A helical surface rich in arginine and glutamine poses a difficult recognition problem: its long polar side chains are well served by water, and a binder must compensate for each one it buries. Here that surface belongs to a putative cytochrome c′ from Nitrincola, and the binder is an antibody Fv. All complexes are computer models, and all outcomes are predictions drawn from them rather than measurements.

Target sequence: MKKVALTCLTASLLFGSGMALADAAASVEYRQSVFKVVKWHMDSLGAMARGDVEFNADAAVHHARQVNAMSYMAQEGFGEGTLGGDAKPEIWSNWDQFAGGMERFQEVSGALVVAAEEGSLQALRPAVGQMGQTCRTCHDNFRN

Starting binder: VH: EVQLVESGGGLVQPGGSLRLSCAASGYTFTRYDIHWVRQAPGKGLEWIGGIDTLSGLTIFSPKFKGRFTISADTSKNTAYLQMNSLRAEDTAVYYCARDLFGSVFGYWGQGTLVTVSS VL: DIQMTQSPSSLSASVGDRVTITCRASSSVTNLPVHWYQQKPGKAPKLLIYSTDELESGVPSRFSGSRSGTDFTLTISSLQPEDFATYYCQQDYNKPTFGQGTKVEIK

Backbone model:
């Protein structure tokens, strides 16, 4: 009786709770993974912009394109009810501003691709700088 | 031609509030951030904060966060600085500036004077 | 936040002199972007140099910027009468901060 009743109620509650917790945890893992990919490519672009490594036009284009691709994937990981990790609740209470920030991320990373395709460090540096500011503004408002 | 025009400055008592406007023209307003920078008489430049005009997201110097807010109205191509709980040390010329990129302030208005009488 | 300590606070120089203004950052961040502005009395600041050493369009080539460690330098290679102004550095790593300014007087 006790074991069977716990199993039936636990299975029903655990499926509901477990699926909801797994959905939130999966979304947190997804968006954290997207931003790790962004960081990897932005670190390479930043190193070139700073002069820490030699500028390579083909590498810059490659990295910029990956950042731009990720910019279209990131918002998907912030579905309703997915609070977790370093995310602030303000993401969901101020959703229109958050979505606007994601639109800016897409716009600026698109411009980063165009700047990288020009093939010069002079064109790349301002675009990397703008990406940095875009990241900082979003993090200041939405990340712990 | 990019133009920024500040307005709304004037005399205000300590503890009072004032809203400054920055009317922008000559470019696509939502493409660039707007920042507020002030300069007390005989003193240097001090950054207050900025707004991403597309998203409405703001960033502030810790000194001003909570007392000052920044907003924008994209239908009017205008950014605003709302200043509350004003003090004598808030007496300054207030500039708005548009970035080139990041926080590189390539375009500036001519400023508006705010005087907080003690 | 990174503080910029600007020196000297003022200087006087003759036309044709080489003038050097220094800003020191409170942190050794590897890629600290620093910008330089000129401000004449009663006027808004004007951008001269961005990203340490990039000359803004229309700015005379006698202006240049450089970095050594945490020290950022604005140089005017041959001071002209129209260079009478106050100069500000500004860092742009996270939240911008300005140096205190350097007033350049021409004699």
């Amino acid at each position: 009786m006790k074991k069977v009743a716990l199993t039936c109620l636990t299975a029903s509650l655990l499926f509901g709770s477990g699926m909801a917790l797994a959905d939130a945890a999966a979304s947190v893992e997804y968006r954290q993974s997207v931003f790790k990919v962004v960081k990897w490519h932005m670190d390479s672009l930043g190193a070139m912009a700073r002069g820490d490594v030699e500028f390579n036009a083909d590498a810059a284009v490659h990295h910029a394109r990956q950042v731009n691709a990720m910019s279209y994937m990131a918002q998907e990981g912030f579905g309703e009810g997915t609070l977790g990790g370093d995310a602030k609740p303000e993401i969901w209470s101020n959703w229109d501003q958050f979505a606007g920030g994601m639109e800016r991320f897409q716009e600026v990373s698109g411009a980063l691709v165009v700047a990288a395709e020009e093939g010069s460090l002079q064109a790349l540096r301002p675009a990397v700088g703008q990406m940095g500011q875009t990241c900082r503004t979003c993090h200041d408002n939405f990340r712990n | 031609e990019v133009q920024l025009v500040e307005s709304g400055g004037g005399l205000v008592q300590p503890g009072g509030s004032l809203r400054l406007s920055c009317a922008a023209s000559g470019y696509t307003f939502t493409r660039y951030d707007i920042h507020w920078v002030r300069q007390a008489p005989g003193k240097g430049l001090e950054w207050i904060g900025g707004i991403d005009t597309l998203s409405g997201l703001t960033i502030f110097s810790p000194k001003f966060k909570g007392r000052f807010t920044i907003s924008a109205d994209t239908s009017k191509n205008t950014a605003y600085l709302q200043m509350n709980s004003l003090r004598a040390e808030d007496t300054a010329v207030y500039y708005c500036a548009r970035d080139l990129f990041g926080s590189v302030f390539g375009y500036w208005g001519q400023g508006t004077l705010v005087t907080v009488s003690s | 936040d990174i503080q910029m300590t600007q020196s000297p606070s003022s200087l006087s120089a003759s036309v044709g002199d080489r003038v050097t203004i220094t800003c020191r950052a409170s942190s050794s961040v590897t890629n600290l972007p620093v910008h330089w502005y000129q401000q004449k009395p009663g006027k808004a600041p004007k951008l001269l140099i961005y990203s340490t050493d990039e000359l803004e369009s229309g700015v005379p080539s006698r202006f240049s910027g450089s970095r050594s460690g945490t020290d950022f330098t604005l140089t005017i290679s041959s001071l002209q009468p129209e260079d009478f102004a106050t100069y500000y550095c500004q860092q742009d790593y996270n939240k911008p901060t300005f140096g205190q300014g350097t007033k350049v007087e021409i004699k």

Binder residues are labelled heavy or light and numbered sequentially along each chain, not by an antibody convention.

## Variant 1: heavy 100

For the heavy Leu100 to Gly variant, the predicted strength of binding shrinks. This CDR-H3 leucine has no stable contact, and glycine only grazes target Gln130. The backbone hydrogen bond from heavy Gly102 to that glutamine disappears, perhaps because the loop loosens. The starting design remains the incumbent.

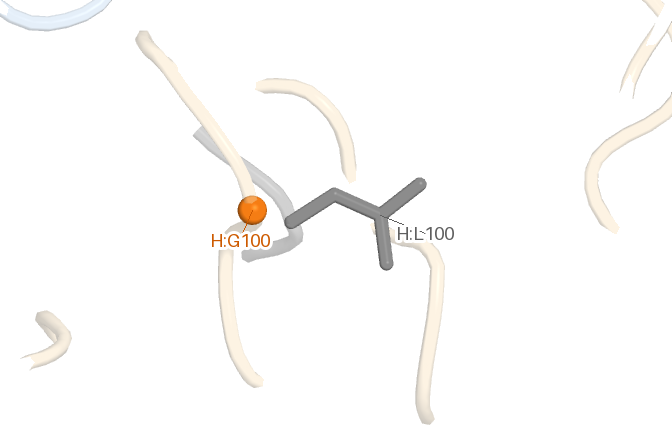
Heavy Leu100 to Gly, with the old side chain gray and the new orange; target residues, blue in close-ups, are too distant to appear. Dashes in these pictures mark polar contacts in a single prediction; a bond that most other predictions lack is treated as absent in the text.

## Variant 2: heavy 54

With heavy Leu54 to Ile, modelled binding deteriorates versus the incumbent. Both isomers rest against target Glu103 and Arg104 from CDR-H2, and isoleucine also reaches target Gly100. The contacts do not explain the loss, and leucine stays.

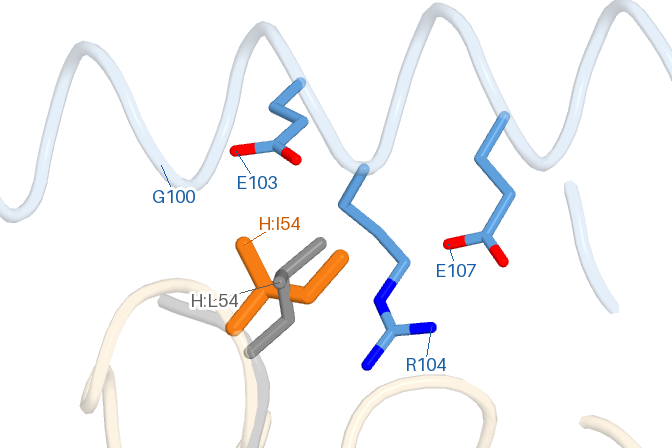
Heavy Leu54 to Ile beside target Gly100, Glu103 and Arg104.

## Variant 3: heavy 100, light 54 and 94

Introduce heavy Leu100 to Gly, light Glu54 to Phe and light Asn94 to Gly, and the result is a predicted improvement in binding. In CDR-L2, phenylalanine trades a salt bridge with target Arg125 for packing against that residue and target Gln122, plausibly because a ring suits their flat end groups. In CDR-L3, glycine gives up most of asparagine's contact with target Arg136, which gains packing from heavy Ile59 and a backbone hydrogen bond with light Asp92. Heavy Gly100 makes no lasting contact.

All three replacements enter the incumbent. Since the heavy replacement is unfavorable alone, the light pair probably supplies the benefit.

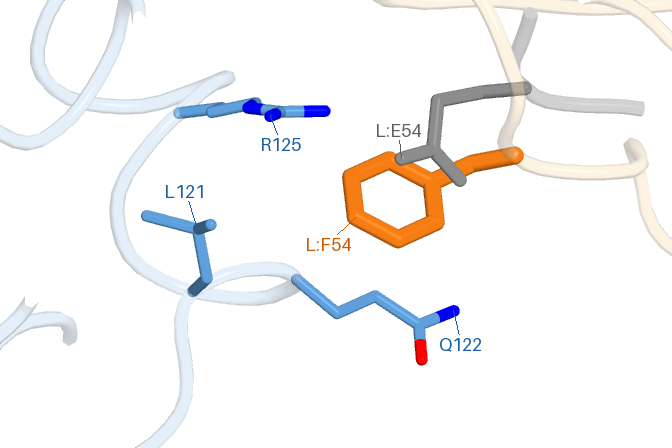
Light Glu54 to Phe beside target Leu121, Gln122 and Arg125.

## Variant 4: heavy 53, light 31 and 95

Combining heavy Thr53 to Tyr, light Asn31 to Gln and light Lys95 to Tyr appears highly detrimental to computed binding. Heavy Tyr53 finds no steady partner, and light Gln31 loses asparagine's hydrogen bond to the target Arg50 backbone. Light Tyr95 exchanges a salt bridge with target Asp140 for a hydrogen bond and packing. Backbone bonds from heavy Thr30 and Arg31 to target Arg104 also vanish. Any of these losses could matter, and the set is discarded.

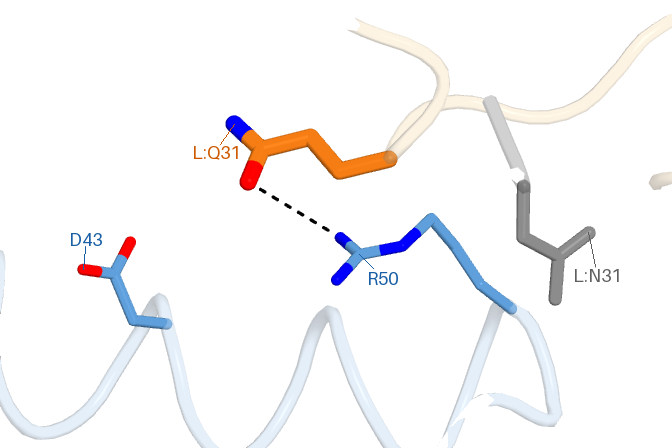
Light Asn31 to Gln near target Asp43 and Arg50, with the old binder laid onto the new pose.

## Variant 5: heavy 32 and 59, light 31

For heavy Tyr32 to His, heavy Ile59 to Pro and light Asn31 to Leu, the predicted consequence for complex formation is a large loss. No reliable pose emerges, so explanations are tentative. Leucine cannot reproduce asparagine's side-chain hydrogen bond to target Arg50, and proline may distort the segment lying against target Arg136 and Asp140. The incumbent stands.

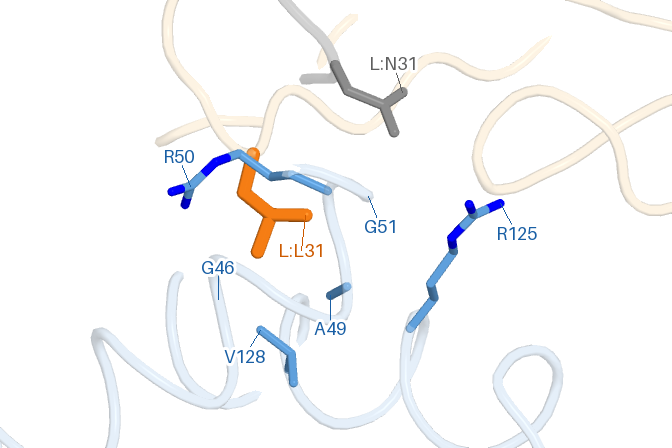
Light Asn31 to Leu, laid onto the earlier pose, near target Ala49, Arg50 and Gly51.

## Variant 6: heavy 55, light 50 and 94

With heavy Ser55 to Glu, light Tyr50 to Met and light Gly94 to Tyr, expected affinity falls steeply relative to the incumbent. The binder cannot be placed with confidence. Glutamate may crowd the spot where serine meets target Gly100, and tyrosine may be too bulky beside target Arg136. None of the three is kept.

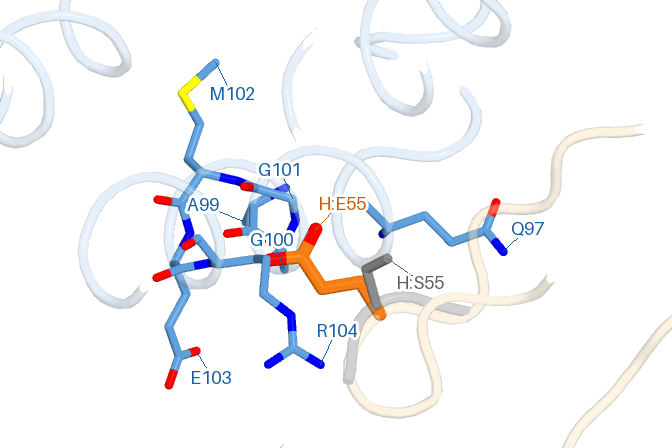
Heavy Ser55 to Glu, laid onto the earlier pose, near target Gly100, Gly101 and Glu103.

## Variant 7: heavy 99

For the heavy Asp99 to Ser variant, the computed strength of binding shrinks sharply. Aspartate hydrogen-bonds to target Gln133, whereas the shorter serine does not, and heavy Asp33 and Ser103 lose their bonds to the same glutamine. The aspartate seems to organize a polar network and is retained.

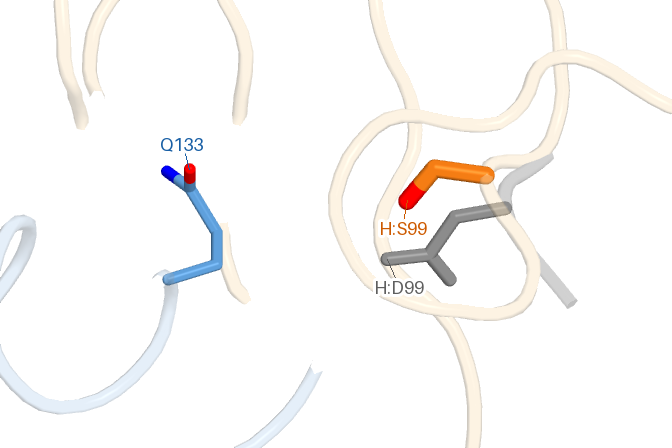
Heavy Asp99 to Ser beside target Gln133.

## Variant 8: heavy 101, light 51 and 56

With heavy Phe101 to Asp, light Ser51 to Glu and light Glu56 to Gln, predicted binding improves over the incumbent. Heavy 101 lets go of target Pro126, while light Glu51 reaches it and preserves serine's packing and backbone hydrogen bond with target Arg125. Light 56 remains out of contact. Extra negative charge near the arginine may help, although no replacement is tested alone. All three are carried forward.

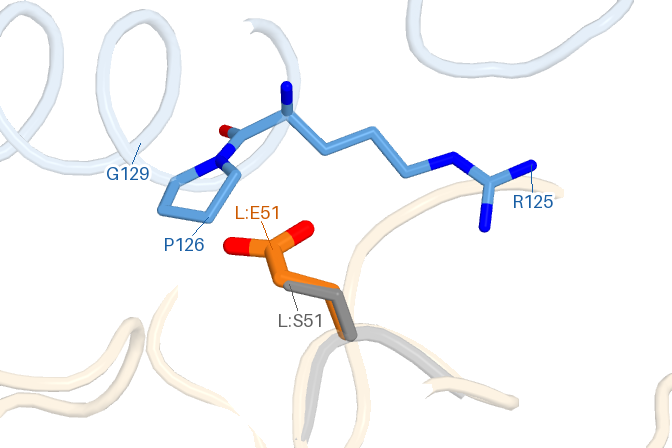
Light Ser51 to Glu beside target Arg125, Pro126 and Gly129.

## Variant 9: light 93

Introduce light Tyr93 to Asp, and a steep decline in modelled binding follows. An acid might seem a natural partner for target Arg136, yet no salt bridge forms. The position loses its backbone hydrogen bond to the arginine, and heavy Ile59 loses its packing there. Loop geometry apparently outweighs charge, and tyrosine stays.

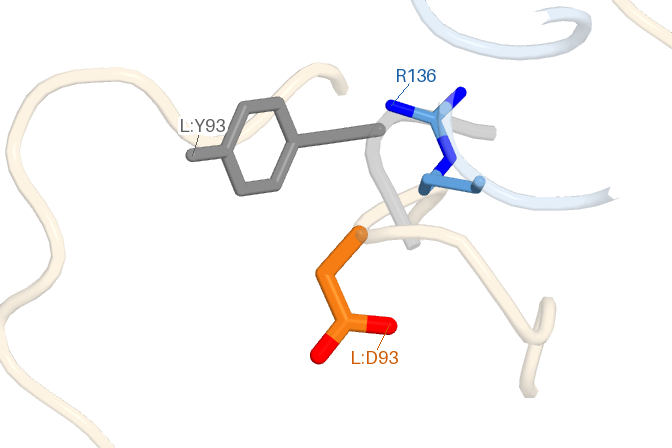
Light Tyr93 to Asp beside target Arg136.

## Variant 10: heavy 57, light 32 and 50

Together, heavy Leu57 to Phe, light Leu32 to Phe and light Tyr50 to Val appear severely detrimental to predicted binding. No trustworthy complex is obtained. In the incumbent, which stands, heavy Leu57 fits against target Gln97, Asn141 and Phe142, where a ring may be too large. Valine also cannot supply the framework tyrosine's hydrogen bond to target Gln122.

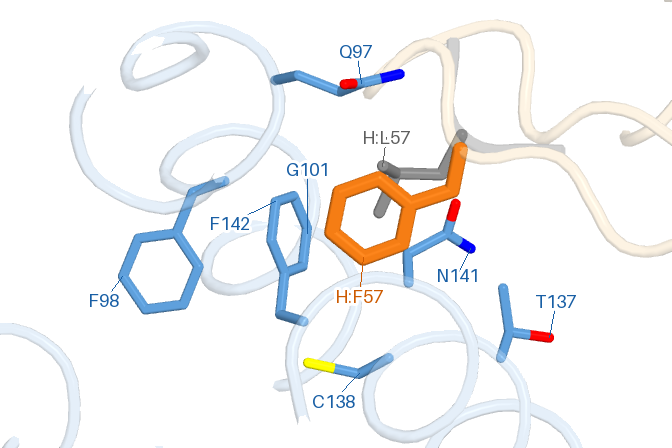
Heavy Leu57 to Phe beside target Gln97, Asn141 and Phe142.

## Variant 11: heavy 30

Heavy Thr30 to Asn makes essentially no difference to computed complex formation. Both residues bond to target Arg104 through their backbone, which probably explains the tolerance. The incumbent keeps threonine.

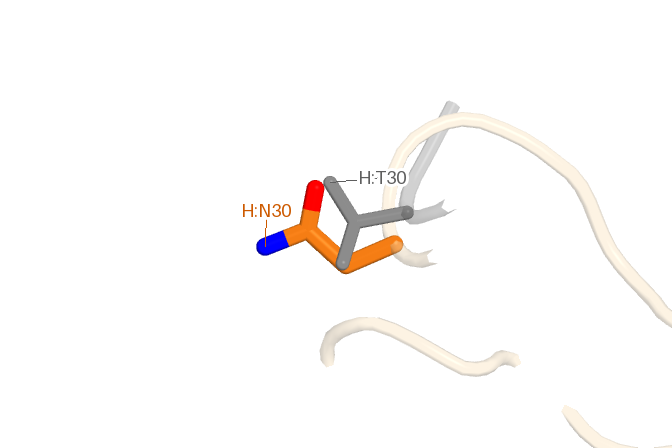
Heavy Thr30 to Asn, with no target residue near enough to draw.

## Variant 12: light 54

For the light Phe54 to Lys variant, predicted affinity falls far below the incumbent's. Without a dependable pose the cause is uncertain, but lysine removes the ring and brings positive charge toward target Arg125. Repulsion would fit with both glutamate and phenylalanine being accommodated here. Phenylalanine remains.

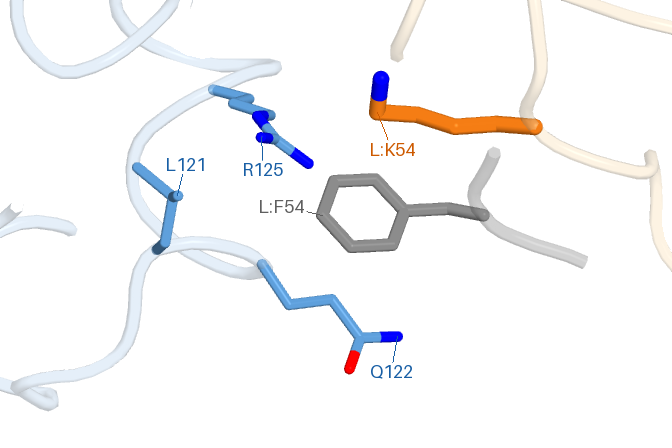
Light Phe54 to Lys beside target Leu121, Gln122 and Arg125.

## Variant 13: heavy 104

For the heavy Val104 to Ala variant, the modelled strength of binding grows. Valine only brushes target Gln133 and alanine has no persistent contact, so the benefit is probably indirect, with less bulk letting nearby loops settle. Heavy Ser103 now meets target Pro126, while light Asp92 packs against target Gln133 and forms a salt bridge with target Arg136. Although heavy Arg31 loses its backbone bond to target Arg104, this variant becomes the incumbent.

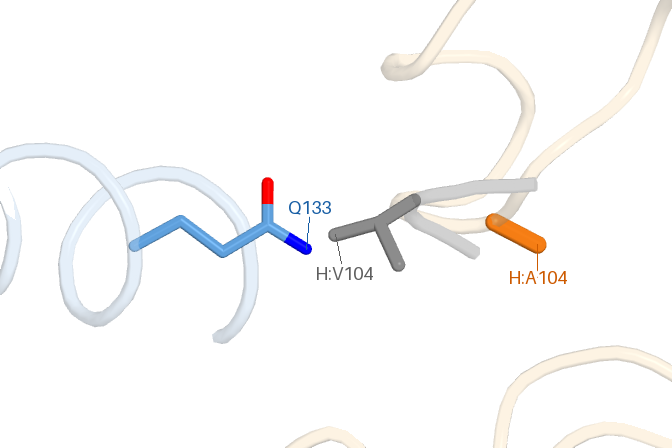
Heavy Val104 to Ala beside target Gln133.

## Variant 14: heavy 103, light 53 and 96

With heavy Ser103 to Val, light Asp53 to Asn and light Pro96 to Gly, expected binding deteriorates versus the incumbent. Valine touches target Gln133 but lacks serine's backbone bond to it, asparagine reduces a salt bridge with target Arg125 to a hydrogen bond, and glycine drops a marginal contact with target Arg136. Heavy Asp33 also loses its salt bridge to target Arg104. Weaker polar pairing is a plausible cause, and the set is dropped.

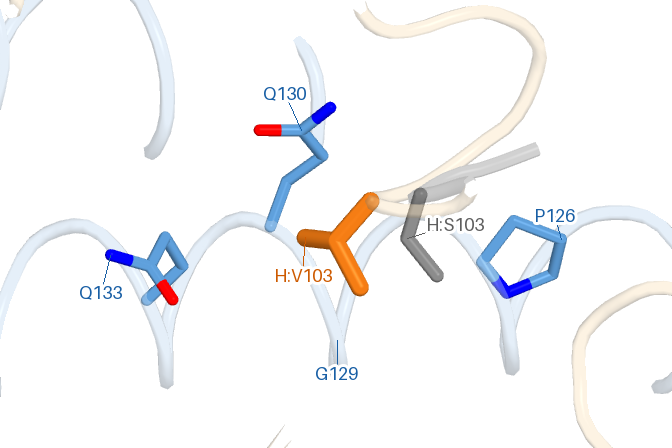
Heavy Ser103 to Val beside target Pro126, Gly129, Gln130 and Gln133.

## Variant 15: heavy 56

Introduce heavy Gly56 to Tyr, and predicted binding shows no real shift. The backbone hydrogen bond to target Gln97 survives and the ring adds no contact, so glycine stays.

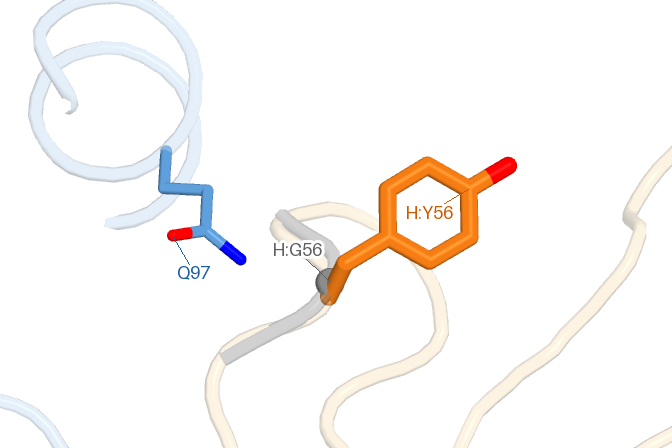
Heavy Gly56 to Tyr beside target Gln97.

## Variant 16: light 51, 54 and 95

The light-chain combination of Glu51 to Ser, Phe54 to Glu and Lys95 to Gly appears strongly detrimental to modelled binding. The two reversions restore a salt bridge with target Arg125 but surrender packing against target Pro126 and Leu121. Glycine removes the salt bridge to target Asp140. These costs cannot be separated, and the incumbent holds.

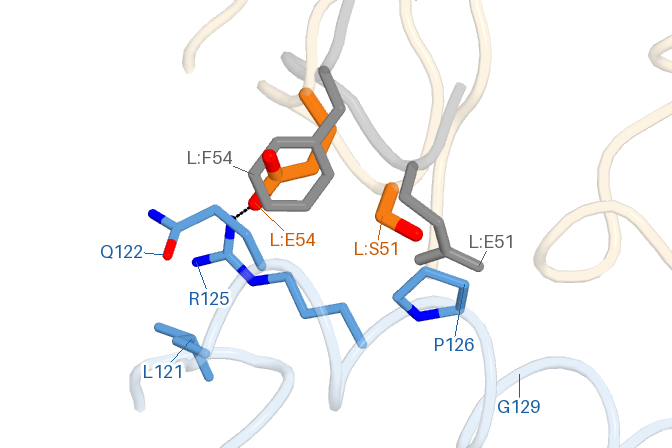
Light Phe54 to Glu and Glu51 to Ser beside target Leu121, Gln122, Arg125 and Pro126.

## Variant 17: heavy 59

For heavy Ile59 to Met, the computed consequence for complex formation is a loss. Methionine keeps contact with target Asp140 but shifts from target Arg136 to Thr137. The arginine loses its bonds with light Asp92 and Tyr93, suggesting that branched isoleucine holds it against CDR-L3. Isoleucine is retained.

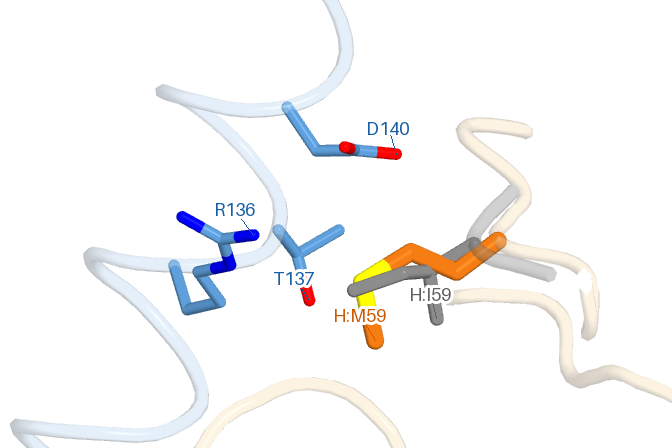
Heavy Ile59 to Met beside target Arg136, Thr137 and Asp140.

## The resulting interface

Variant 13 is the best design overall, with predicted binding far better than at the start. It carries heavy Leu100 to Gly, Phe101 to Asp and Val104 to Ala, together with light Ser51 to Glu, Glu54 to Phe, Glu56 to Gln and Asn94 to Gly.

Final binder: VH: EVQLVESGGGLVQPGGSLRLSCAASGYTFTRYDIHWVRQAPGKGLEWIGGIDTLSGLTIFSPKFKGRFTISADTSKNTAYLQMNSLRAEDTAVYYCARDGDGSAFGYWGQGTLVTVSS VL: DIQMTQSPSSLSASVGDRVTITCRASSSVTNLPVHWYQQKPGKAPKLLIYETDFLQSGVPSRFSGSRSGTDFTLTISSLQPEDFATYYCQQDYGKPTFGQGTKVEIK

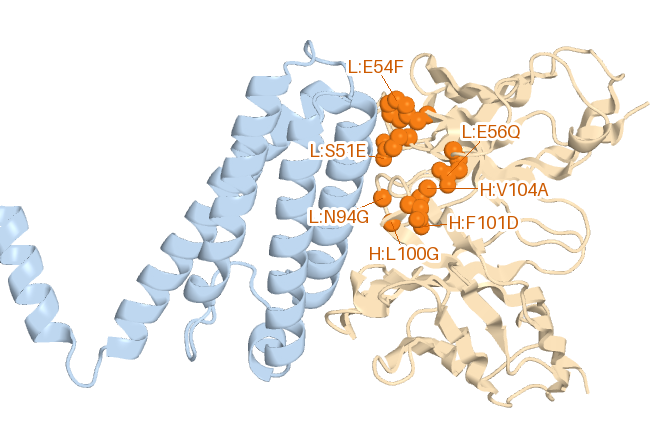
The final complex, with the target pale blue, the binder pale orange and side chains that differ from the start as orange spheres.

The predictions favor giving target Arg104, Arg125 and Arg136 both an acidic partner and a nonpolar neighbor. Target Arg104 takes heavy Asp33 and Asp52 with heavy Leu54. Target Arg125 takes light Asp53 with light Phe54, flanked by light Glu51. Target Arg136 takes light Asp92 with heavy Ile59, supported by the backbone of light Tyr93 and Gly94.

Around these centers, the favored designs keep heavy Asp99 near target Gln133 and a small residue at heavy 104. On evidence from combined replacements only, they also keep serines at heavy 55 and 103, leucine at heavy 57, hydrogen-bonding side chains at light 31 and 50, and light Lys95 opposite target Asp140. The predictions disfavor lysine at light 54, aspartate at light 93, and even conservative changes of shape at heavy 54 and 59.